Student: A tyrosine sits among leucines on a helix of our target, a DUF4878 domain-containing protein from Porphyromonas. How does the minibinder meet it?

Target sequence: MKRWKIGAALFAAALMAGCSSSGPKDAVKNFSENMAKQKYEEAKKYCTERTNKLVDLYGALGGEAKPNYKFTFIKDSIVEKEAWVTYLDFEDDTTTVHVVNIDNKWLVDEAIGK

Starting binder: NSLEELLEKLYEALIEFVKEFVKDDPEAYEKFMSLLKRYRNDPEKFLEVVDKIIEYMKKNFPLFSGLKSVRELLQ

Here is the predicted structure of the unmutated complex.
Amino acid sequence: MKRWKIGAALFAAALMAGCSSSGPKDAVKNFSENMAKQKYEEAKKYCTERTNKLVDLYGALGGEAKPNYKFTFIKDSIVEKEAWVTYLDFEDDTTTVHVVNIDNKWLVDEAIGK
Amino acid sequence: NSLEELLEKLYEALIEFVKEFVKDDPEAYEKFMSLLKRYRNDPEKFLEVVDKIIEYMKKNFPLFSGLKSVRELLQ
């Protein structure tokens, strides 16, 4: 009987579920990877309504597809309901993106605070 | 024609972009509003203005780093 392995699997699942809240870096990861695949409607799920307009303009201007792009996290800084996530973008440049928490969801927001 | 219609839609989208996202940079705001309106009916110069706005977007909005120039899109 493999009851010990069943208990270990449940314990591992509980540890993953214990860290279930998406953080600011997860919002940027999902946004940037979908943008790189030109999946603009999916990317909009991870940004504010204001930023949706930027996504639409980006697509209309013909954003380049980078389907093999993988998000590389560097660091973040979180203060209350705002965060700044630093990562490597499509062009392997270090960049920092603003993220806000609205209704317990972290969303990319390019224009808030400016 | 379809090119004229596309340039008209691009003009409207860029005017809205400048109004909403460039308003905190008064120098750039006045520059881009003036250039867009001035060259609205001059397609060659209008596309040069669009490329300047794309450069601004890439510099100030990290999410736009993958944008190409409008000339590349039209080819």

Tutor: That is target Y58, touched by F64 and L67 in a binder loop. The binder's helices lie against target L54, L57 and L61. All structures and binding outcomes here are computational estimates, not measurements.

Student: Binder L63 rests against target F31 and E110. What does L63V do?

Tutor: It is predicted to be neutral, so the start remains the current lead. Valine keeps both contacts, suggesting that a smaller aliphatic side chain suffices in this setting.

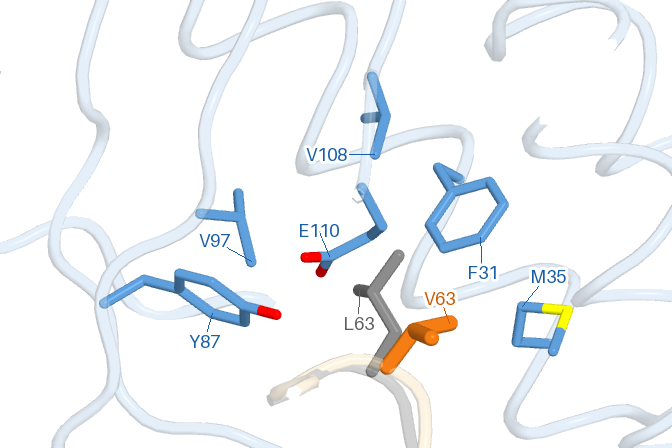
L63V, with the old side chain gray, the new one orange and target residues, including F31, M35 and E110, blue. Only one of the repeated predictions is pictured each time, with dashes for its possible hydrogen bonds; the description keeps to bonds found in a majority of the models.

Student: What about F61M, where the phenylalanine only grazes target L54 and E110?

Tutor: The prediction is neutral, and the substitution is left out. Methionine lies against target L54, E110 and I112, and binder N60 also reaches I112, but these contacts bring no evident advantage.

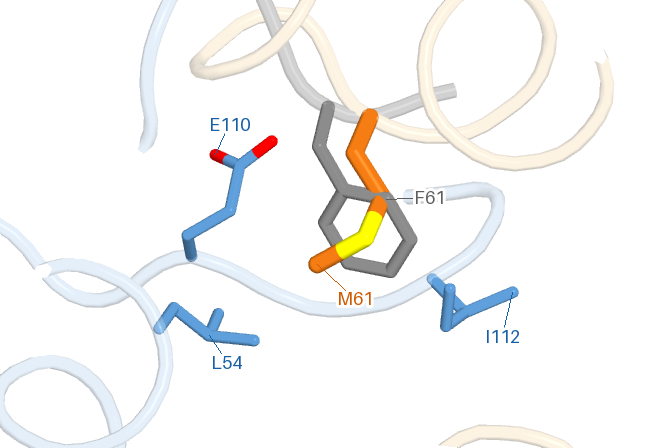
F61M beside target L54, E110 and I112.

Student: Binder E72, in helix 4, has no lasting contact with the target. How does E72R fare?

Tutor: Reversing the charge is predicted to be neutral, so E72 stays. Arginine finds no steady partner either, although binder K68 gains a salt bridge to target E91.

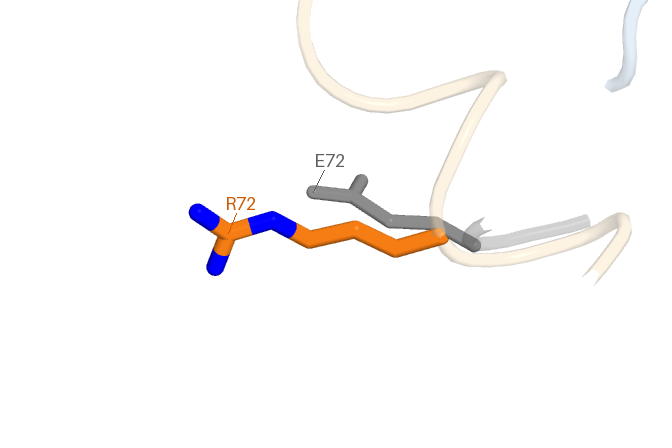
E72R, with no target residue near enough to draw.

Student: And K68H? That loop lysine leans on target E64.

Tutor: This variant is predicted to be neutral and is not carried forward. Histidine touches and hydrogen-bonds to target E64, while binder F21 picks up target I112. One polar side chain seems able to replace another here.

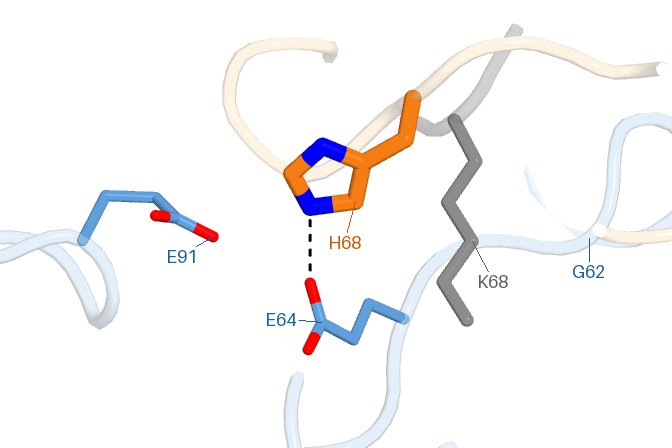
K68H near target G62, E64 and E91.

Student: Binder G66, in the loop, only brushes target Y58, E64, F90 and E91. What happens with G66H?

Tutor: It is predicted to be beneficial and becomes the current lead. Histidine hydrogen-bonds to target D89 and D93 and fits against both, along with F90 and E91. Binder K68 gains a salt bridge to target E64, while binder S65 loses its hydrogen bond to target D89. The likely benefit is a hydrogen-bond donor reaching an acidic patch where glycine offers no side chain.

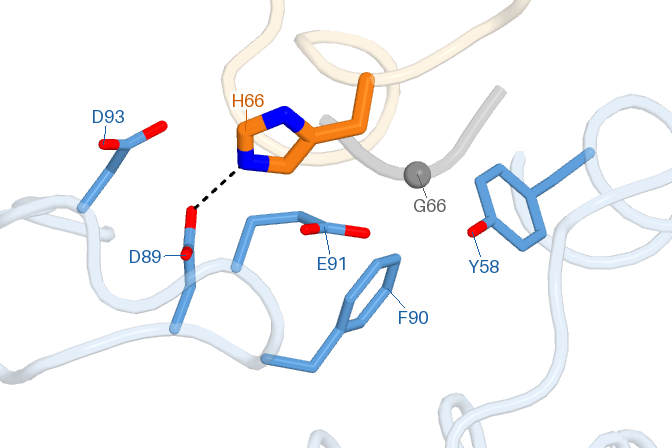
G66H with target Y58, D89, F90, E91 and D93.

Student: Binder L67 lies against target Y58 and L61. What does L67P do?

Tutor: It is predicted to be strongly deleterious. No reliable bound arrangement emerges, so there are no new contacts to describe. Proline restricts the backbone and removes its amide hydrogen, which may distort the loop as well as sacrificing leucine's packing.

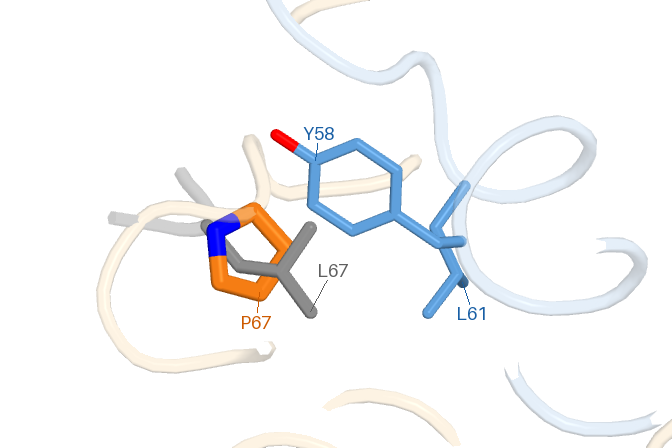
L67P beside target Y58 and L61.

Student: In helix 1, binder F21 touches target R50 and L54. How about F21I?

Tutor: The predicted effect is strongly deleterious. Isoleucine keeps target L54 but trades R50 for I112. Binder L63 leaves target L54 and Y58 and gains V97, while binder F61 gains target A111. Perhaps the aromatic ring helps seat both the helix and the loop.

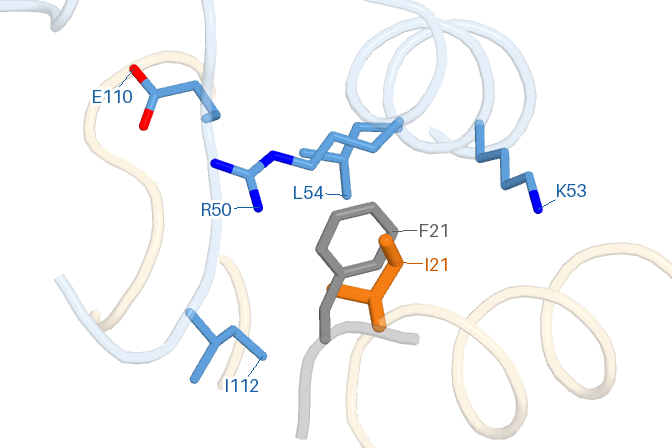
F21I among target R50, K53, L54 and I112.

Student: A turn away, binder F17 covers target L54 and L57. What comes of F17Y?

Tutor: That single hydroxyl is predicted to be strongly deleterious, and the complex cannot be modelled with confidence. A plausible cause is burial of a polar group against leucines, whose side chains cannot hydrogen-bond to it.

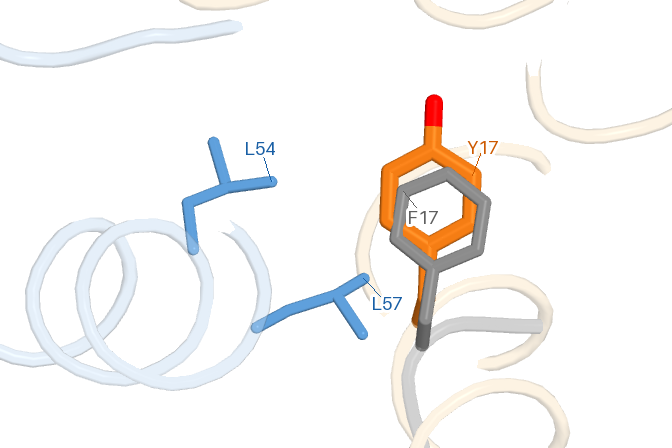
F17Y next to target L54 and L57.

Student: Binder V70, in helix 4, makes no consistent target contact. What of V70W?

Tutor: It is predicted to be deleterious. Tryptophan makes none either, and binder L73 loses touch with target L61. The bulky ring may shift helix 4, disturbing the interface indirectly.

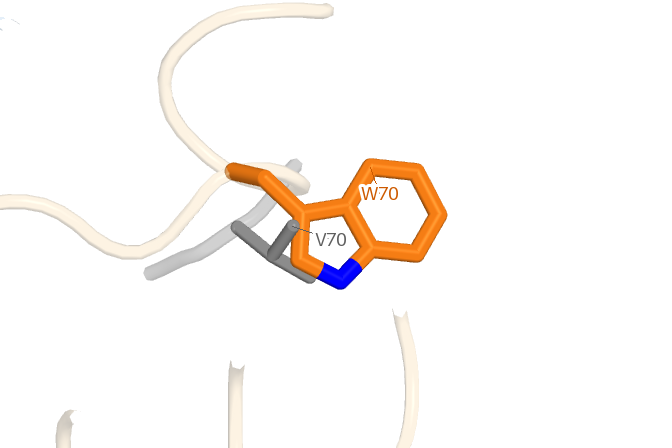
V70W, with no target residue within drawing range.

Student: Binder L73 itself sits against target L61 and G62. How does L73K compare?

Tutor: It is predicted to be strongly beneficial, making G66H+L73K the current lead. Lysine hydrogen-bonds to the backbone of target L61 and G63 and forms a salt bridge with E64. Binder K68 exchanges its own bridge to that glutamate for a backbone hydrogen bond, while binder L63 gains target M35 and binder L67 gains target G63. The target helix ends here, and helix ends expose carbonyl oxygens, so an amine probably suits this spot better than a hydrocarbon.

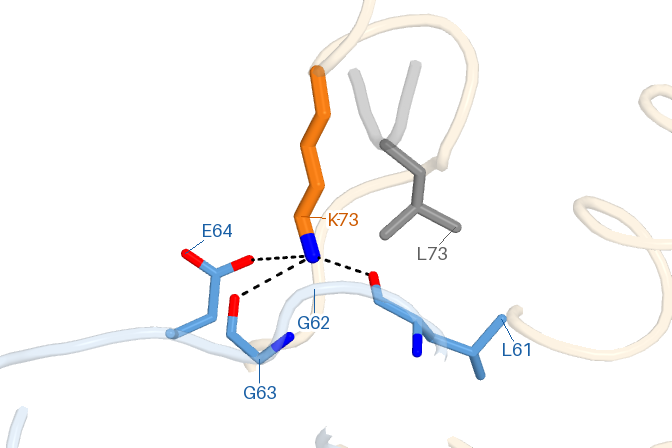
L73K with target L61, G62, G63 and E64.

Student: Binder S65 now has only marginal contact with target D89. What does S65K do?

Tutor: This substitution is predicted to be beneficial, so the current lead becomes S65K+G66H+L73K. Lysine forms salt bridges with target D89 and D93, lies along D93 and hydrogen-bonds to T95. Its length and positive charge likely let it engage aspartates that serine hardly reaches.

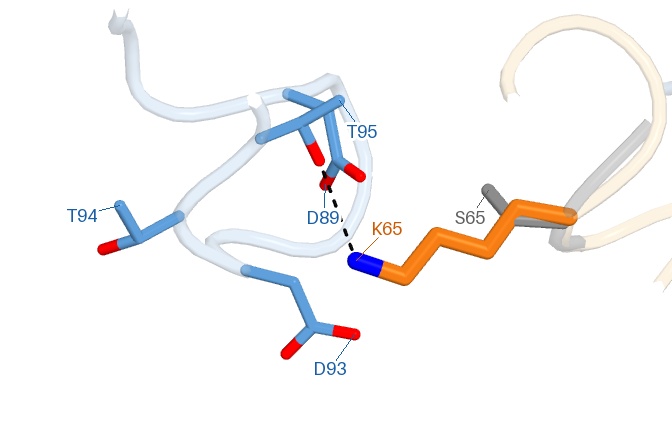
S65K near target D89, D93, T94 and T95.

Student: In this lead, binder F61 contacts target L54 and K114. What about F61P?

Tutor: Proline here is predicted to be strongly deleterious. It touches target E110 and I112 instead. Some contacts appear elsewhere, but binder M57 loses target L61, and binder L63 loses its packing against target E110. A constrained backbone may reposition the loop.

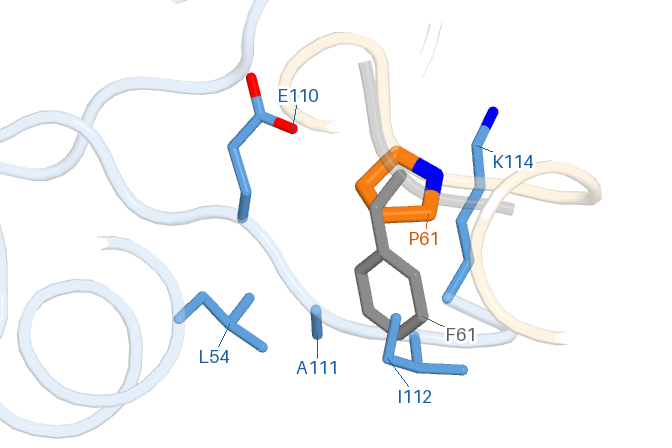
F61P amid target L54, E110, I112 and K114.

Student: Binder L63 now nestles among target F31, M35, L54, V55, Y58 and E110, with a backbone hydrogen bond to E110. How does L63F fare?

Tutor: The variant is predicted to be deleterious. Phenylalanine retains target F31 and E110 and reaches V97 and V108, but gives up the other four residues and the hydrogen bond. The ring probably fits poorly where leucine sits and settles differently.

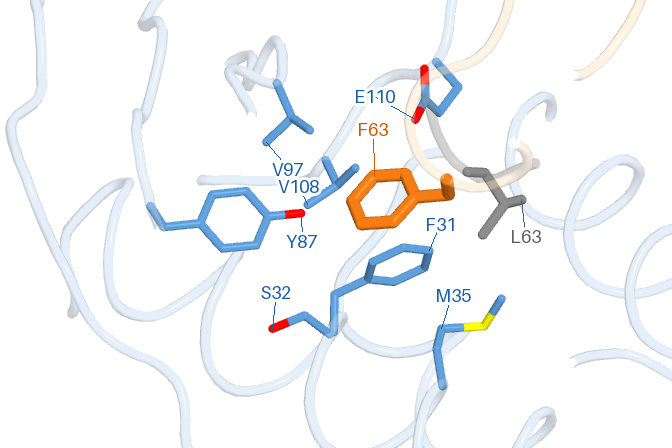
L63F among target F31, M35, V97, V108 and E110.

Student: And K68L? The lysine touches target E64 and makes a backbone hydrogen bond to it.

Tutor: A deleterious effect is predicted. Leucine still touches target E64, but without that bond. Despite some new packing nearby, binder K65 loses its bridge to target D89, and binder L67 and K73 lose target G63. Since histidine is tolerated in the starting design, this position may need polarity more than lysine specifically.

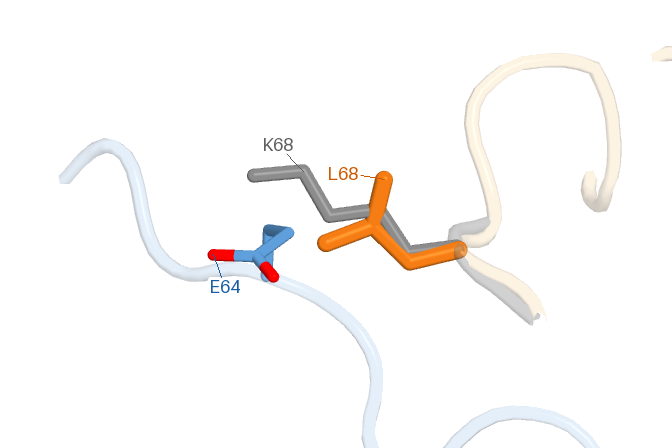
K68L beside target E64.

Student: What does F61M do in the current lead, where the ring meets target L54 and K114?

Tutor: It is again predicted to be neutral, and F61 stays. Methionine keeps target L54 and swaps K114 for I112. Binder P62 gains target T95, while binder L63 loses target M35. A flexible hydrophobic residue apparently serves where proline does not.

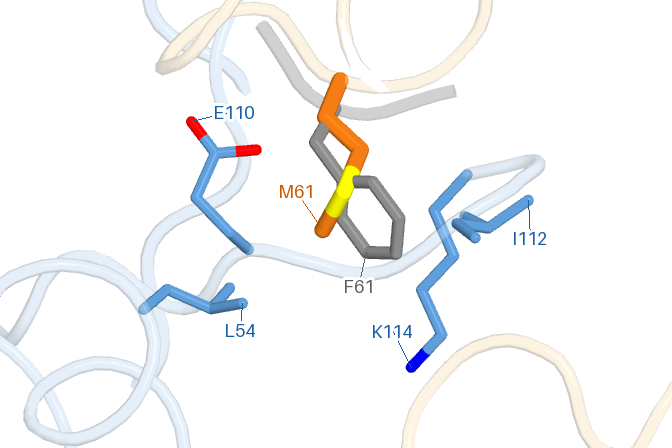
F61M with target L54, E110, I112 and K114.

Student: What about L63H, replacing the leucine that contacts target F31, M35, L54, V55, Y58 and E110?

Tutor: It is predicted to be deleterious. Histidine touches target F31, V97 and E110, keeps the backbone bond and adds hydrogen bonds to Y87 and E110. These seemingly fail to repay the lost hydrophobic packing. Like phenylalanine, it leaves target M35, L54, V55 and Y58.

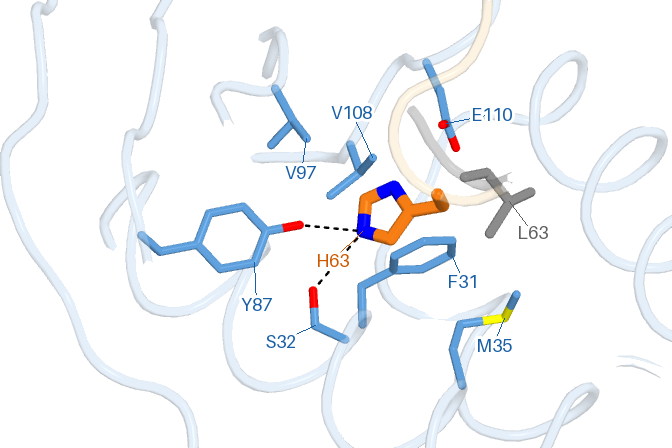
L63H among target F31, M35, Y87, V97 and E110.

Student: Binder F21 now spans target R50, K53, L54 and A111. What happens with F21K?

Tutor: Lysine is predicted to be deleterious here. Only the contact with target L54 survives, while binder F61 loses that leucine and binder L63 loses target M35. As with isoleucine, losing the broad ring probably matters, and a positive charge near target R50 and K53 may be unwelcome.

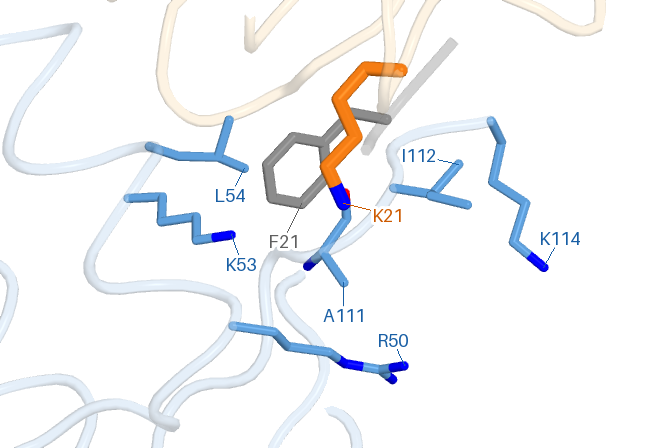
F21K near target R50, K53, L54 and A111.

Student: Binder L67 now touches target Y58, L61 and G63. How does L67V compare?

Tutor: The shorter side chain is predicted to be deleterious. Valine keeps target Y58 and L61 but misses G63. Binder F64 gains target L57 and L61, while binder K65 loses its bridge to target D89. Together with the proline variant, this suggests that leucine's reach and shape help position the loop.

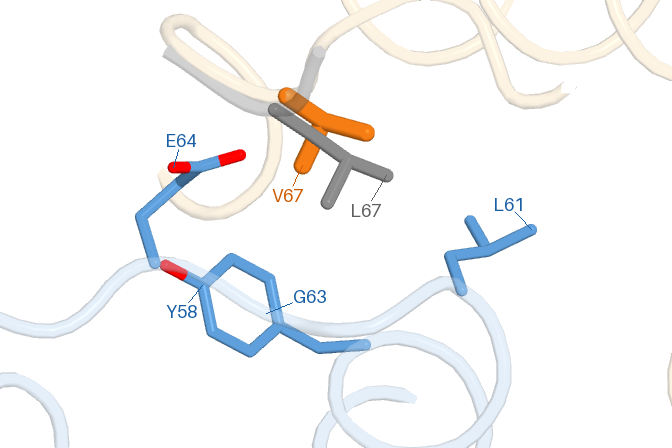
L67V with target Y58, L61, G63 and E64.

Student: And F64L, where the binder's ring lies against target L54 and Y58?

Tutor: It is predicted to be strongly deleterious. Leucine retains only target Y58. Binder F61 and L63 also lose target L54, and the latter loses target M35, though a few contacts form elsewhere. The ring likely holds a hydrophobic cluster together around target L54.

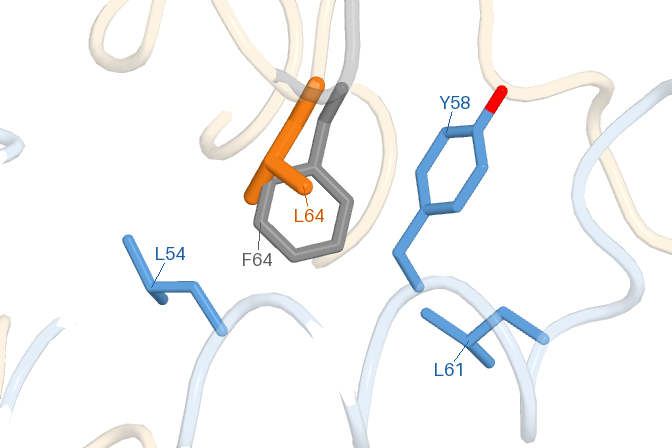
F64L beside target L54, Y58 and L61.

Student: Which variant comes out best overall?

Tutor: S65K+G66H+L73K. Relative to the start, the combination is predicted to be strongly beneficial, and its interface is modelled with confidence.

Its sequence: NSLEELLEKLYEALIEFVKEFVKDDPEAYEKFMSLLKRYRNDPEKFLEVVDKIIEYMKKNFPLFKHLKSVREKLQ

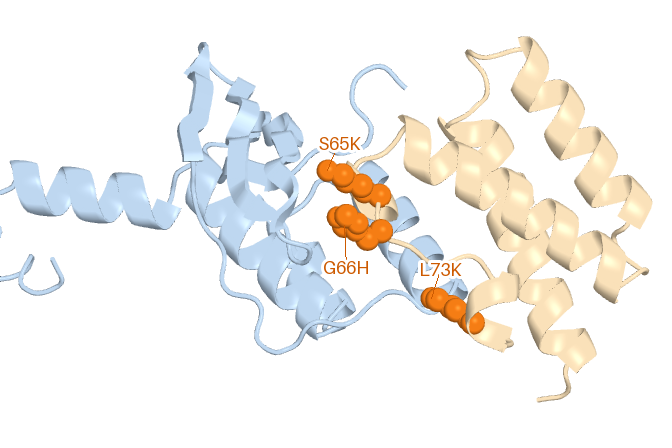
The whole final complex, with the target pale blue, the binder pale orange and the side chains of binder K65, H66 and K73 as orange spheres.

Student: So what does this target want from a binder?

Tutor: The predictions favor a hydrophobic center with polar edges. Binder F17, F21 and F64 cover the target helix around L54, and each does best as phenylalanine among the residues tried. Leucine is preferred at binder position 67, and position 63 favors an aliphatic residue over a ring. Position 61 accepts phenylalanine or methionine.

At the edges, they favor hydrogen-bond donors and well-placed positive charge: binder K65 and H66 facing target D89 and D93, binder K73 facing the target's helix end and E64, and a polar residue at binder position 68.

They argue against proline at binder positions 61 and 67, tryptophan at 70, and polar groups at 17, 21 or 63, even where those bring extra hydrogen bonds.